# Fitting an antibody to the charged and nonpolar surface of PqqD

A protein surface that mixes charged and nonpolar side chains poses a chemical problem: a binder has to cover the greasy parts without leaving the neighboring charges stripped of water and unpaired. This site on coenzyme PQQ synthesis protein D (PqqD) from Sanguibacter keddieii had such a mixture, with arginines, carboxylates and hydrophobic residues close together on a mostly helical face.

Target sequence: MKYILSDSVAMTRTDYGYVILDTRKSKYFQVNAVAGEMLKLLASGRCVSDVAQSVADTYDIPGTRVLRDLEALISEALGACIIEQVSE

Starting antibody Fv: VH: EVKLVESGGGLVKPGGSLKLSCAASGFTLSSYAMSWVRQTPEKRLEWVVSIGLEGWTLYLDSVKGRFTVSRDNARNILYLQMTSLRSEDTAMYFCAREGFDFSTLTYHLDVWGAGTSVTVSS VL: DVLMTQTPLSLPVSLGDQASISCRSSQTLQDSNGDSYLDWFLQKPGQSPKLLIYKVSNRFSGVPDRFSGSGSGTDFTLKISRVEAEDLGVYYCFQDYTVPLTFGGGTKLEIK

Here is the predicted structure of the unmutated complex.
Amino acid sequence: MKYILSDSVAMTRTDYGYVILDTRKSKYFQVNAVAGEMLKLLASGRCVSDVAQSVADTYDIPGTRVLRDLEALISEALGACIIEQVSE
Amino acid sequence: EVKLVESGGGLVKPGGSLKLSCAASGFTLSSYAMSWVRQTPEKRLEWVVSIGLEGWTLYLDSVKGRFTVSRDNARNILYLQMTSLRSEDTAMYFCAREGFDFSTLTYHLDVWGAGTSVTVSS
Amino acid sequence: DVLMTQTPLSLPVSLGDQASISCRSSQTLQDSNGDSYLDWFLQKPGQSPKLLIYKVSNRFSGVPDRFSGSGSGTDFTLKISRVEAEDLGVYYCFQDYTVPLTFGGGTKLEIK
Repeated sequence: MKYILSDSVAMTRTDYGYVILDTRKSKYFQVNAVAGEMLKLLASGRCVSDVAQSVADTYDIPGTRVLRDLEALISEALGACIIEQVSE
Repeated sequence: EVKLVESGGGLVKPGGSLKLSCAASGFTLSSYAMSWVRQTPEKRLEWVVSIGLEGWTLYLDSVKGRFTVSRDNARNILYLQMTSLRSEDTAMYFCAREGFDFSTLTYHLDVWGAGTSVTVSS
Repeated sequence: DVLMTQTPLSLPVSLGDQASISCRSSQTLQDSNGDSYLDWFLQKPGQSPKLLIYKVSNRFSGVPDRFSGSGSGTDFTLKISRVEAEDLGVYYCFQDYTVPLTFGGGTKLEIK
């Protein structure tokens, strides 16, 4: 499974996480640092398992918790058109 | 209205089997992780199993190999197949949806059914 | 497994009192970002549990602001500033940090 950021979306780091601007919909989203990192790693072309491992190691979060969160984040980000699935 | 309705509970002898159903309405079951949680006669709550969107499952060790969670996305129903039942499996069984707030990366059991009762007794 | 210990087991109150419920975990529930994975549920008589607080201090939708949560790591508290009749029931803490996911033993909030 591979994902990319939608071409209308830009991410900017803030003191407490990230701001995601969708220029097509004229909307923005605030996400915490962990969620923003997950999105960036997904958009860099890494597979879901590698993203999960990287986040678990960086933030000292149990791998099962990270996998659950990452799965939910992908589903929501697809629904909000922040990311798009590409051919594998 | 988001709603979960469990069924399929009953009285069964040790070593027996039951299949519990959890019918979901008001949301698409395949879009959420789901859990089964049980409550013993002593009112202790015990997580039993979770199932994710992409098919991962996590089981309580004492039910591993005896219980199987599954779902029928076309019918919007979650199942719990229980086999080799023991007296300690006697409980009210709830299904619960794992809600997610994307902005805060928060994951929590936000919707519960009313439960279905399972009694394992000789 | 993470053992979740609640105190007191029973908390008799008069309506309008402040109530405080403690939950302690046998190991840390905190990640290196400072988040702790501790939720609170209320089960009213004859009902299923209902989510009150998630991630220590975040009130779930529709939960009155008289409920507040605090703590970090292994020591957590739920407070009710002015108890109302609809608040009576059993309160459970729950850790969603590591498998197996575990609940506290419950605290019954009841009328004196």

Nothing here was measured, and every structure and outcome came from a structure prediction model. Residues are numbered sequentially along each chain, not by an antibody scheme, and those without a heavy-chain or light-chain label belong to the target. A script chose the edits, and each mutant was compared with the parent, meaning the best design up to that point.

## The light-chain loops and the tip of CDR-H3

The first mutant combined light-chain S32L and Y37D, both in CDR-L1, and was strongly disfavored by the calculation. In the parent, light-chain Ser32 hydrogen-bonded to the backbone of Tyr59 through both its backbone and its hydroxyl, while light-chain Tyr37 lay against Arg65. Leucine lacks the hydroxyl and aspartate lacks the ring. The mutant could not be placed reliably, and either loss may have mattered.

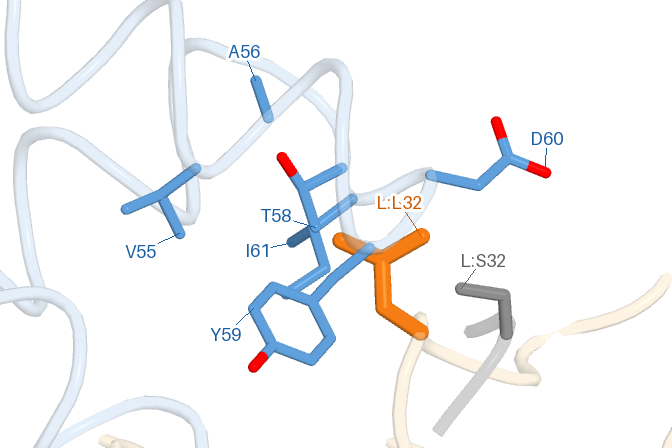
Light-chain S32L is laid onto the parent's pose near target Thr58, Tyr59 and Asp60, with the old side chain gray, the new one orange and target residues blue. These views use one predicted model apiece and draw its polar contacts as dashes; the text goes by what most predictions agree on, which may be fewer bonds.

Heavy-chain S103G and L105I, in CDR-H3, were together predicted to be deleterious. Heavy-chain Ser103 had paired its backbone with that of Asn32, and heavy-chain Leu105 had nestled among Val34, Ala35, Met38, Asp69 and Leu73. Glycine may have loosened the loop, or isoleucine's branch near the backbone may have fitted poorly, but there was no trustworthy pose to inspect.

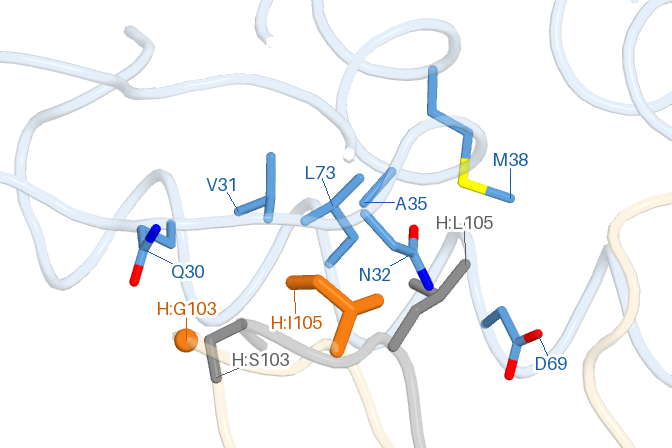
Heavy-chain S103G and L105I are shown with target Asn32, Ala35, Met38 and Leu73.

Light-chain Y97F, in CDR-L3, was predicted to bind better and became the new parent. The tyrosine had hydrogen-bonded to the backbone of Asp60 and rested on Pro62. Phenylalanine gave up that bond but touched both Ile61 and Pro62, suggesting that a purely nonpolar ring suited this target loop better than one bearing a hydroxyl.

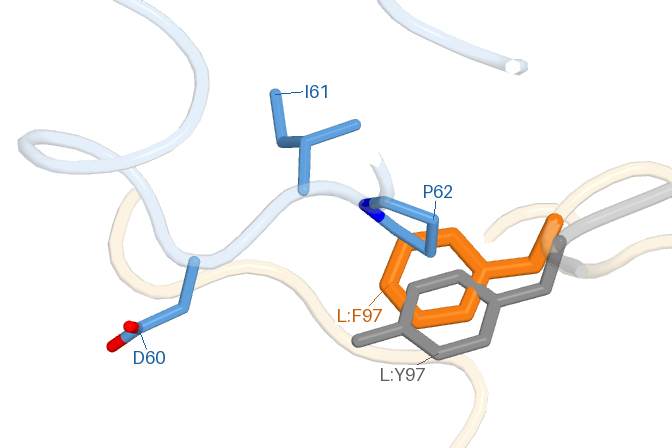
Light-chain Y97F is shown beside target Asp60, Ile61 and Pro62.

## CDR-H2 at Glu71 and CDR-L1 at Tyr59

Heavy-chain L53P, in CDR-H2, was inferior by the score. The leucine had packed against Glu71 and hydrogen-bonded to it through its backbone. Proline only grazed Glu71, and neighboring heavy-chain Glu54 lost its own backbone bond to that residue. Proline has no amide hydrogen to donate, which probably disrupted the way this loop held the carboxylate.

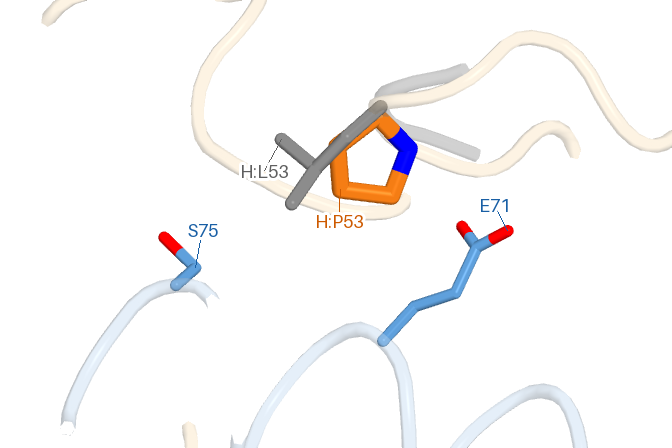
Heavy-chain L53P is shown with target Glu71 and Ser75.

A mutant carrying light-chain S32E and L101I was predicted to bind far worse. In this parent, light-chain Ser32 hydrogen-bonded to the backbones of Thr58 and Tyr59, whereas light-chain Leu101, in CDR-L3, hardly reached Arg68. No dependable pose emerged. Glutamate cannot replace a hydroxyl as a donor and might be repelled by nearby Asp60, though its effect was not isolated.

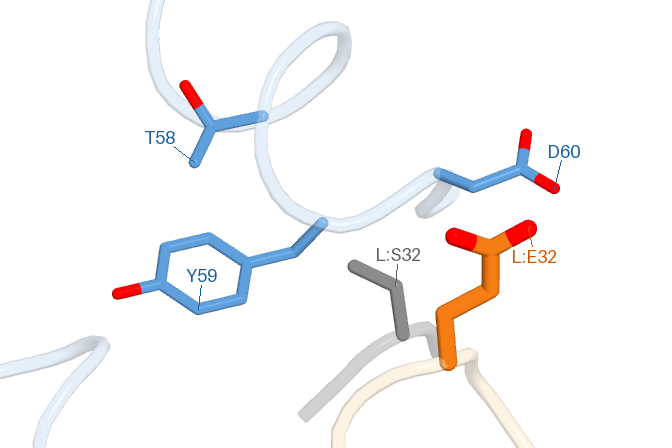
Light-chain S32E is shown beside target Thr58, Tyr59 and Asp60.

Light-chain D31H, in CDR-L1, was strongly disfavored by the calculation. The aspartate had leaned on Ile61, and with histidine the model could not settle on a placement for the antibody. The ring may have been too bulky for this spot.

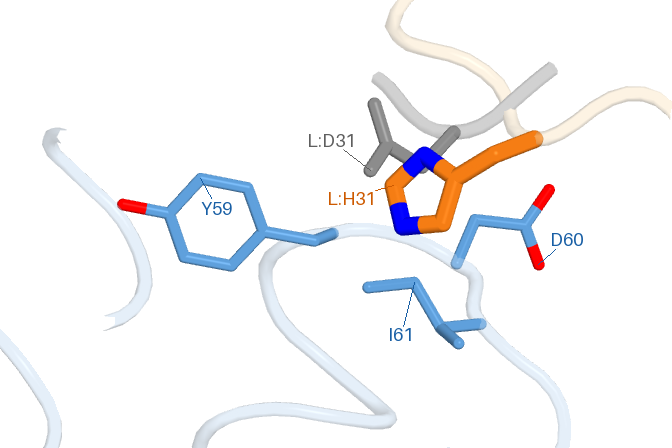
Light-chain D31H is shown near target Tyr59, Asp60 and Ile61.

## CDR-H3 along the Ala72 helix

Heavy-chain S31F and F100I made a mutant that was far inferior by the score. Heavy-chain Ser31, in CDR-H1, had only brushed Ser75, while heavy-chain Phe100, in CDR-H3, had covered Ala72, Leu73 and Glu76. The new pose was too uncertain to interpret, and added bulk at the rim could not be separated from the loss of the ring.

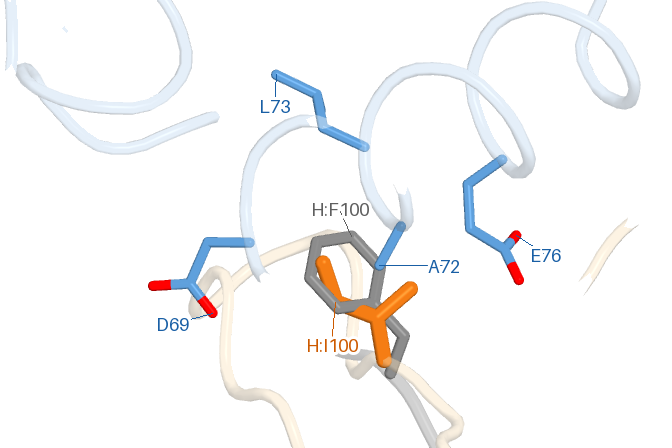
Heavy-chain F100I is shown with target Ala72, Leu73 and Glu76.

On its own, heavy-chain F100V was predicted to bind worse. Valine kept the contacts with Ala72 and Glu76 but no longer reached Leu73. Being hydrophobic was apparently not enough, and the position seemed to need phenylalanine's reach as well.

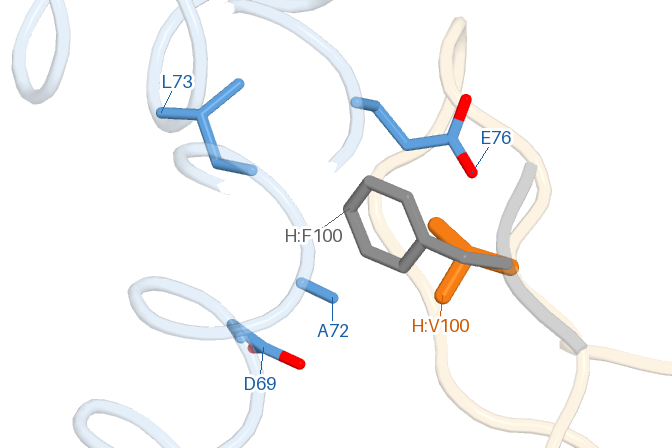
Heavy-chain F100V is shown with target Ala72, Leu73 and Glu76.

Heavy-chain T104S and Y107F, both in CDR-H3, were favored by the calculation and carried forward together. The serine kept the threonine's backbone hydrogen bond to Asn32. The phenylalanine kept the tyrosine's packing against Arg68 and Ala72 and added Asp69. Shedding the hydroxyl may have let the ring settle closer to the helix, but the gain could be credited only to the pair.

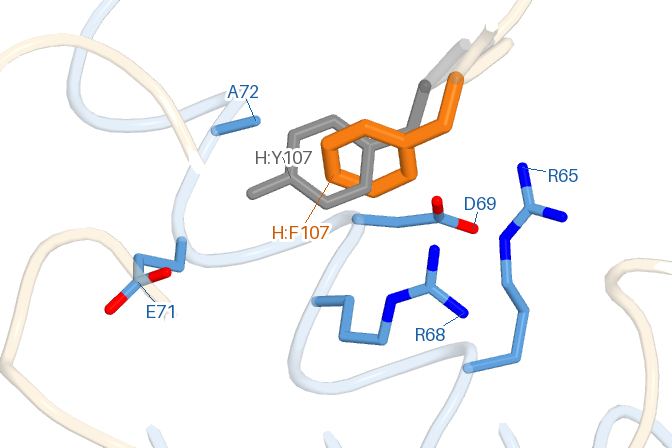
Heavy-chain Y107F is shown against target Arg68, Asp69 and Ala72.

## The target's arginines and Asn32

Light-chain D96G, in CDR-L3, was predicted to be severely deleterious. The aspartate had formed salt bridges with Arg65 and Arg68, and glycine retained only the backbone hydrogen bond to Arg65. Elsewhere, heavy-chain Glu54 let go of Glu71 and heavy-chain Ser103 lost its bond to Asn32. New contacts, including a hydrogen bond from heavy-chain Ser50 to Arg68, did not compensate. The likely cost was leaving the arginines without their shared countercharge.

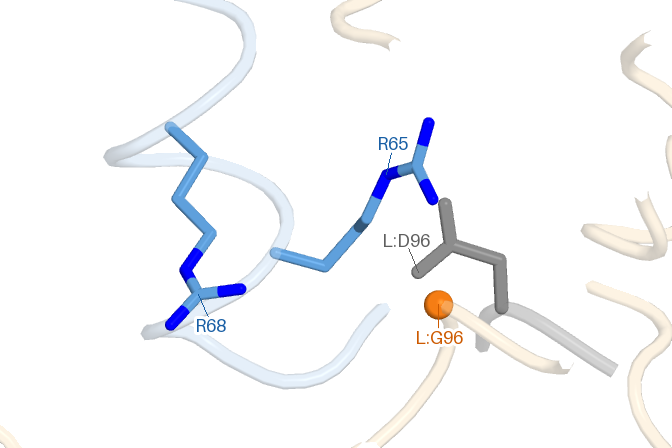
Light-chain D96G is shown with target Arg65 and Arg68.

Heavy-chain S104A was predicted to be neutral, so the parent stayed. The hydrogen bond to Asn32 survived, as expected for one made by the backbone. Nearby, heavy-chain Thr106 gained a hydrogen bond to Arg65 as heavy-chain Leu105 lost one, and heavy-chain Phe107 slipped off Asp69. The serine's hydroxyl appeared dispensable.

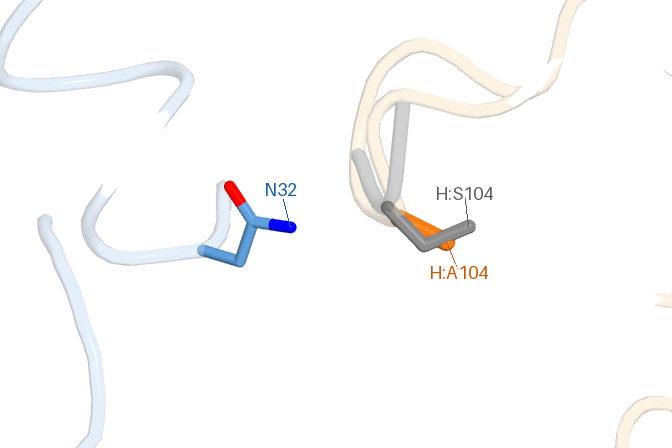
Heavy-chain S104A is shown beside target Asn32.

Pairing heavy-chain S103L with light-chain Y37T gave a mutant predicted to bind much worse. The serine had made a backbone bond with Asn32 and the tyrosine had flanked Arg65, but the mutant's contacts could not be read with confidence. Leucine may have crowded the target strand leading into Asn32, or threonine may have been too short to support the arginine.

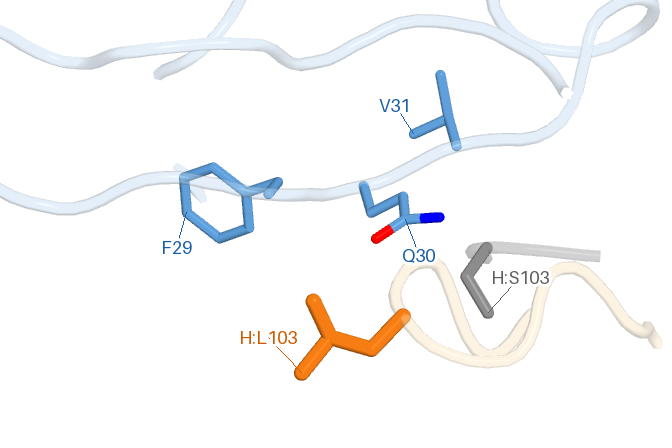
Heavy-chain S103L is shown near target Phe29, Gln30 and Val31.

## The Ile61 loop and the adjoining helix

Heavy-chain S104A returned alongside light-chain D31N, and this mutant was about level with the parent by the score. Neither edit was kept. The alanine held its backbone bond to Asn32, with the same shifts in CDR-H3 as before, and the asparagine touched Ile61 as the aspartate had. Since S104A alone was neutral, the negative charge at light-chain position 31 seemed unnecessary.

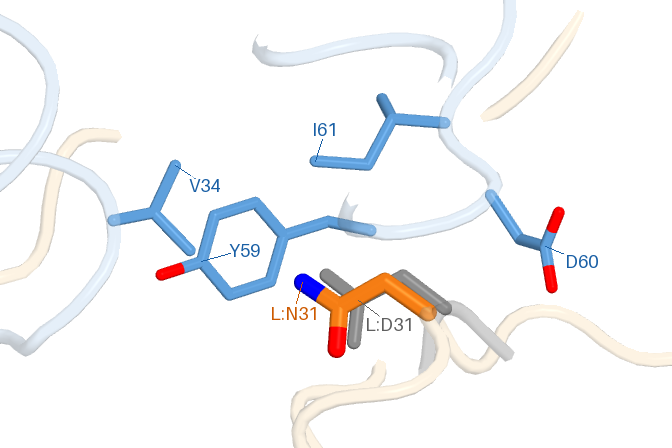
Light-chain D31N is shown with target Val34, Tyr59, Asp60 and Ile61.

Heavy-chain G52R with light-chain D31S was predicted to be beneficial, and both edits passed into the parent. The CDR-H2 glycine had scarcely touched Glu71, whereas the arginine packed against Arg68. The new serine preserved the contact with Ile61. Heavy-chain Phe107 also gained contact with Arg65, while heavy-chain Phe102 lost Ala77.

Charge did not explain this result, because the new arginine sat near Arg68 and light-chain Lys55 now lay near Arg65. Arginines can stack when carboxylates are close by, so added packing may have outweighed repulsion, but neither edit was tested alone.

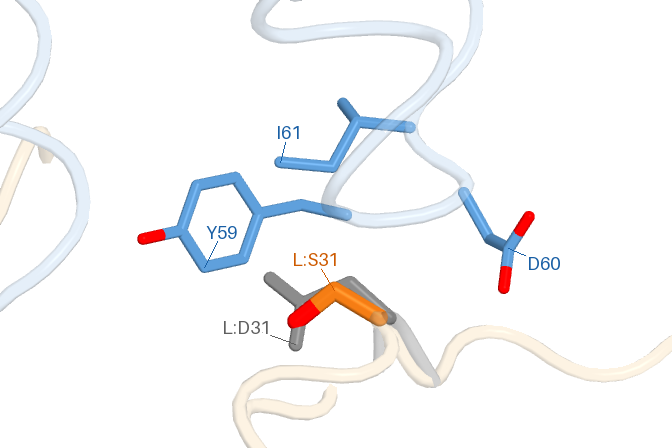
Light-chain D31S is shown near target Tyr59, Asp60 and Ile61.

Light-chain T98D, in CDR-L3, was neither favored nor disfavored by the calculation and was not retained. The threonine had made only glancing contact with Pro62, and the aspartate packed against it. Proline offers a carboxylate no charged partner, which may be why the closer approach earned nothing.

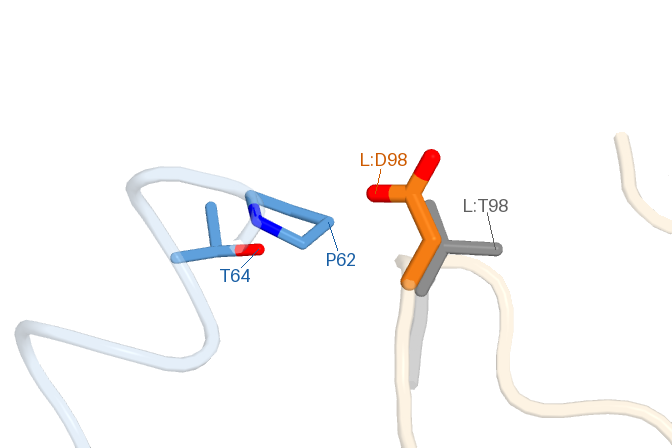
Light-chain T98D is shown beside target Pro62 and Thr64.

With heavy-chain F100A, the antibody was predicted to bind far worse. Where the ring had spanned Ala72, Leu73 and Glu76, alanine merely skimmed Glu76. Heavy-chain Leu105 also lost its backbone bond to Arg65, and heavy-chain Phe107 came away from Arg65 and Arg68. Together with valine's milder penalty, this suggested that the large ring both covered the helix and braced the rest of CDR-H3.

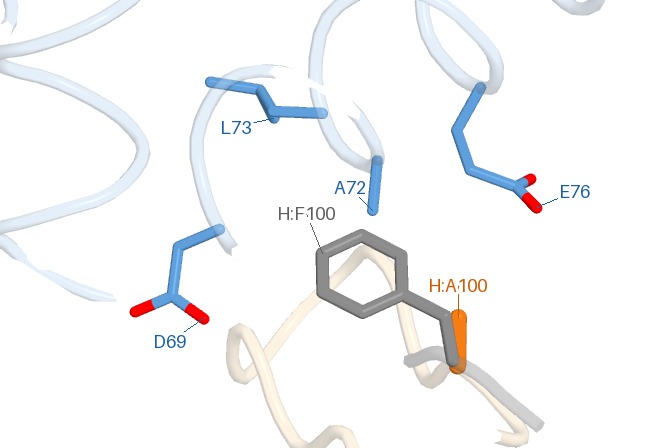
Heavy-chain F100A is shown with target Ala72, Leu73 and Glu76.

Light-chain S31N was predicted to be neutral and left the parent unchanged. Asparagine lay against Ile61 as serine had. Light-chain Asn33 lost contact with Val34, while light-chain Lys55 was no longer close to Arg65, perhaps an even trade. The position appeared to accept several compact polar side chains.

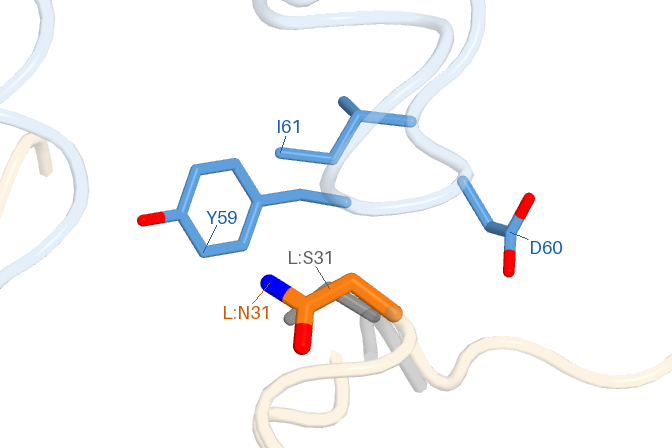
Light-chain S31N is shown near target Tyr59, Asp60 and Ile61.

## The whole interface

The best design carried heavy-chain G52R, T104S and Y107F with light-chain D31S and Y97F. It was far superior to the start by the score, and its interface was predicted with confidence.

Final design: VH: EVKLVESGGGLVKPGGSLKLSCAASGFTLSSYAMSWVRQTPEKRLEWVVSIRLEGWTLYLDSVKGRFTVSRDNARNILYLQMTSLRSEDTAMYFCAREGFDFSSLTFHLDVWGAGTSVTVSS VL: DVLMTQTPLSLPVSLGDQASISCRSSQTLQSSNGDSYLDWFLQKPGQSPKLLIYKVSNRFSGVPDRFSGSGSGTDFTLKISRVEAEDLGVYYCFQDFTVPLTFGGGTKLEIK

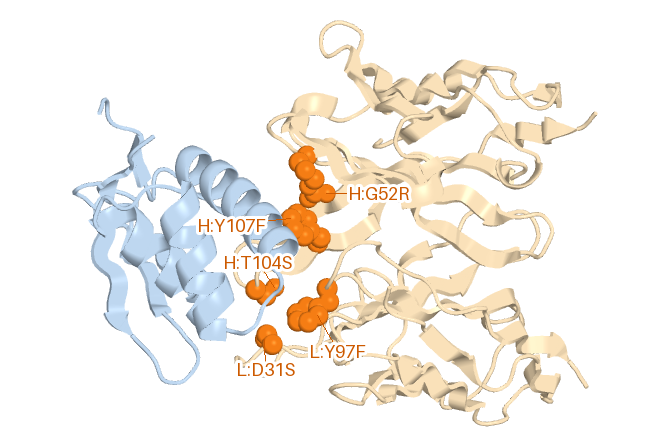
The final complex is shown with the target pale blue, the binder pale orange and the side chains that differ from the start as orange spheres.

Against this target, the predictions favored a carboxylate at light-chain position 96 to pair with Arg65 and Arg68, and a large ring at heavy-chain position 100 to cover Ala72 and Leu73. They preferred phenylalanine to tyrosine at light-chain position 97, against Ile61 and Pro62. Heavy-chain Phe107 and heavy-chain Arg52 were each favored as half of a pair of edits, while heavy-chain position 104, which bonded through its backbone, accepted serine or alanine.

The favored models also kept heavy-chain Leu105 in its largely nonpolar pocket, heavy-chain Ser103 at Asn32, light-chain Ser32 at Tyr59 and light-chain Tyr37 beside Arg65, although these were probed only in double mutants. Heavy-chain Trp56, Glu98 and Phe102 supplied further packing and a salt bridge to Arg68, but were never varied.

The calculation disfavored removing the charge at light-chain position 96, shrinking heavy-chain Phe100, and placing proline at heavy-chain position 53, where Glu71 met the backbone. At light-chain position 31, it disfavored histidine and preferred a compact polar side chain such as serine, asparagine or aspartate.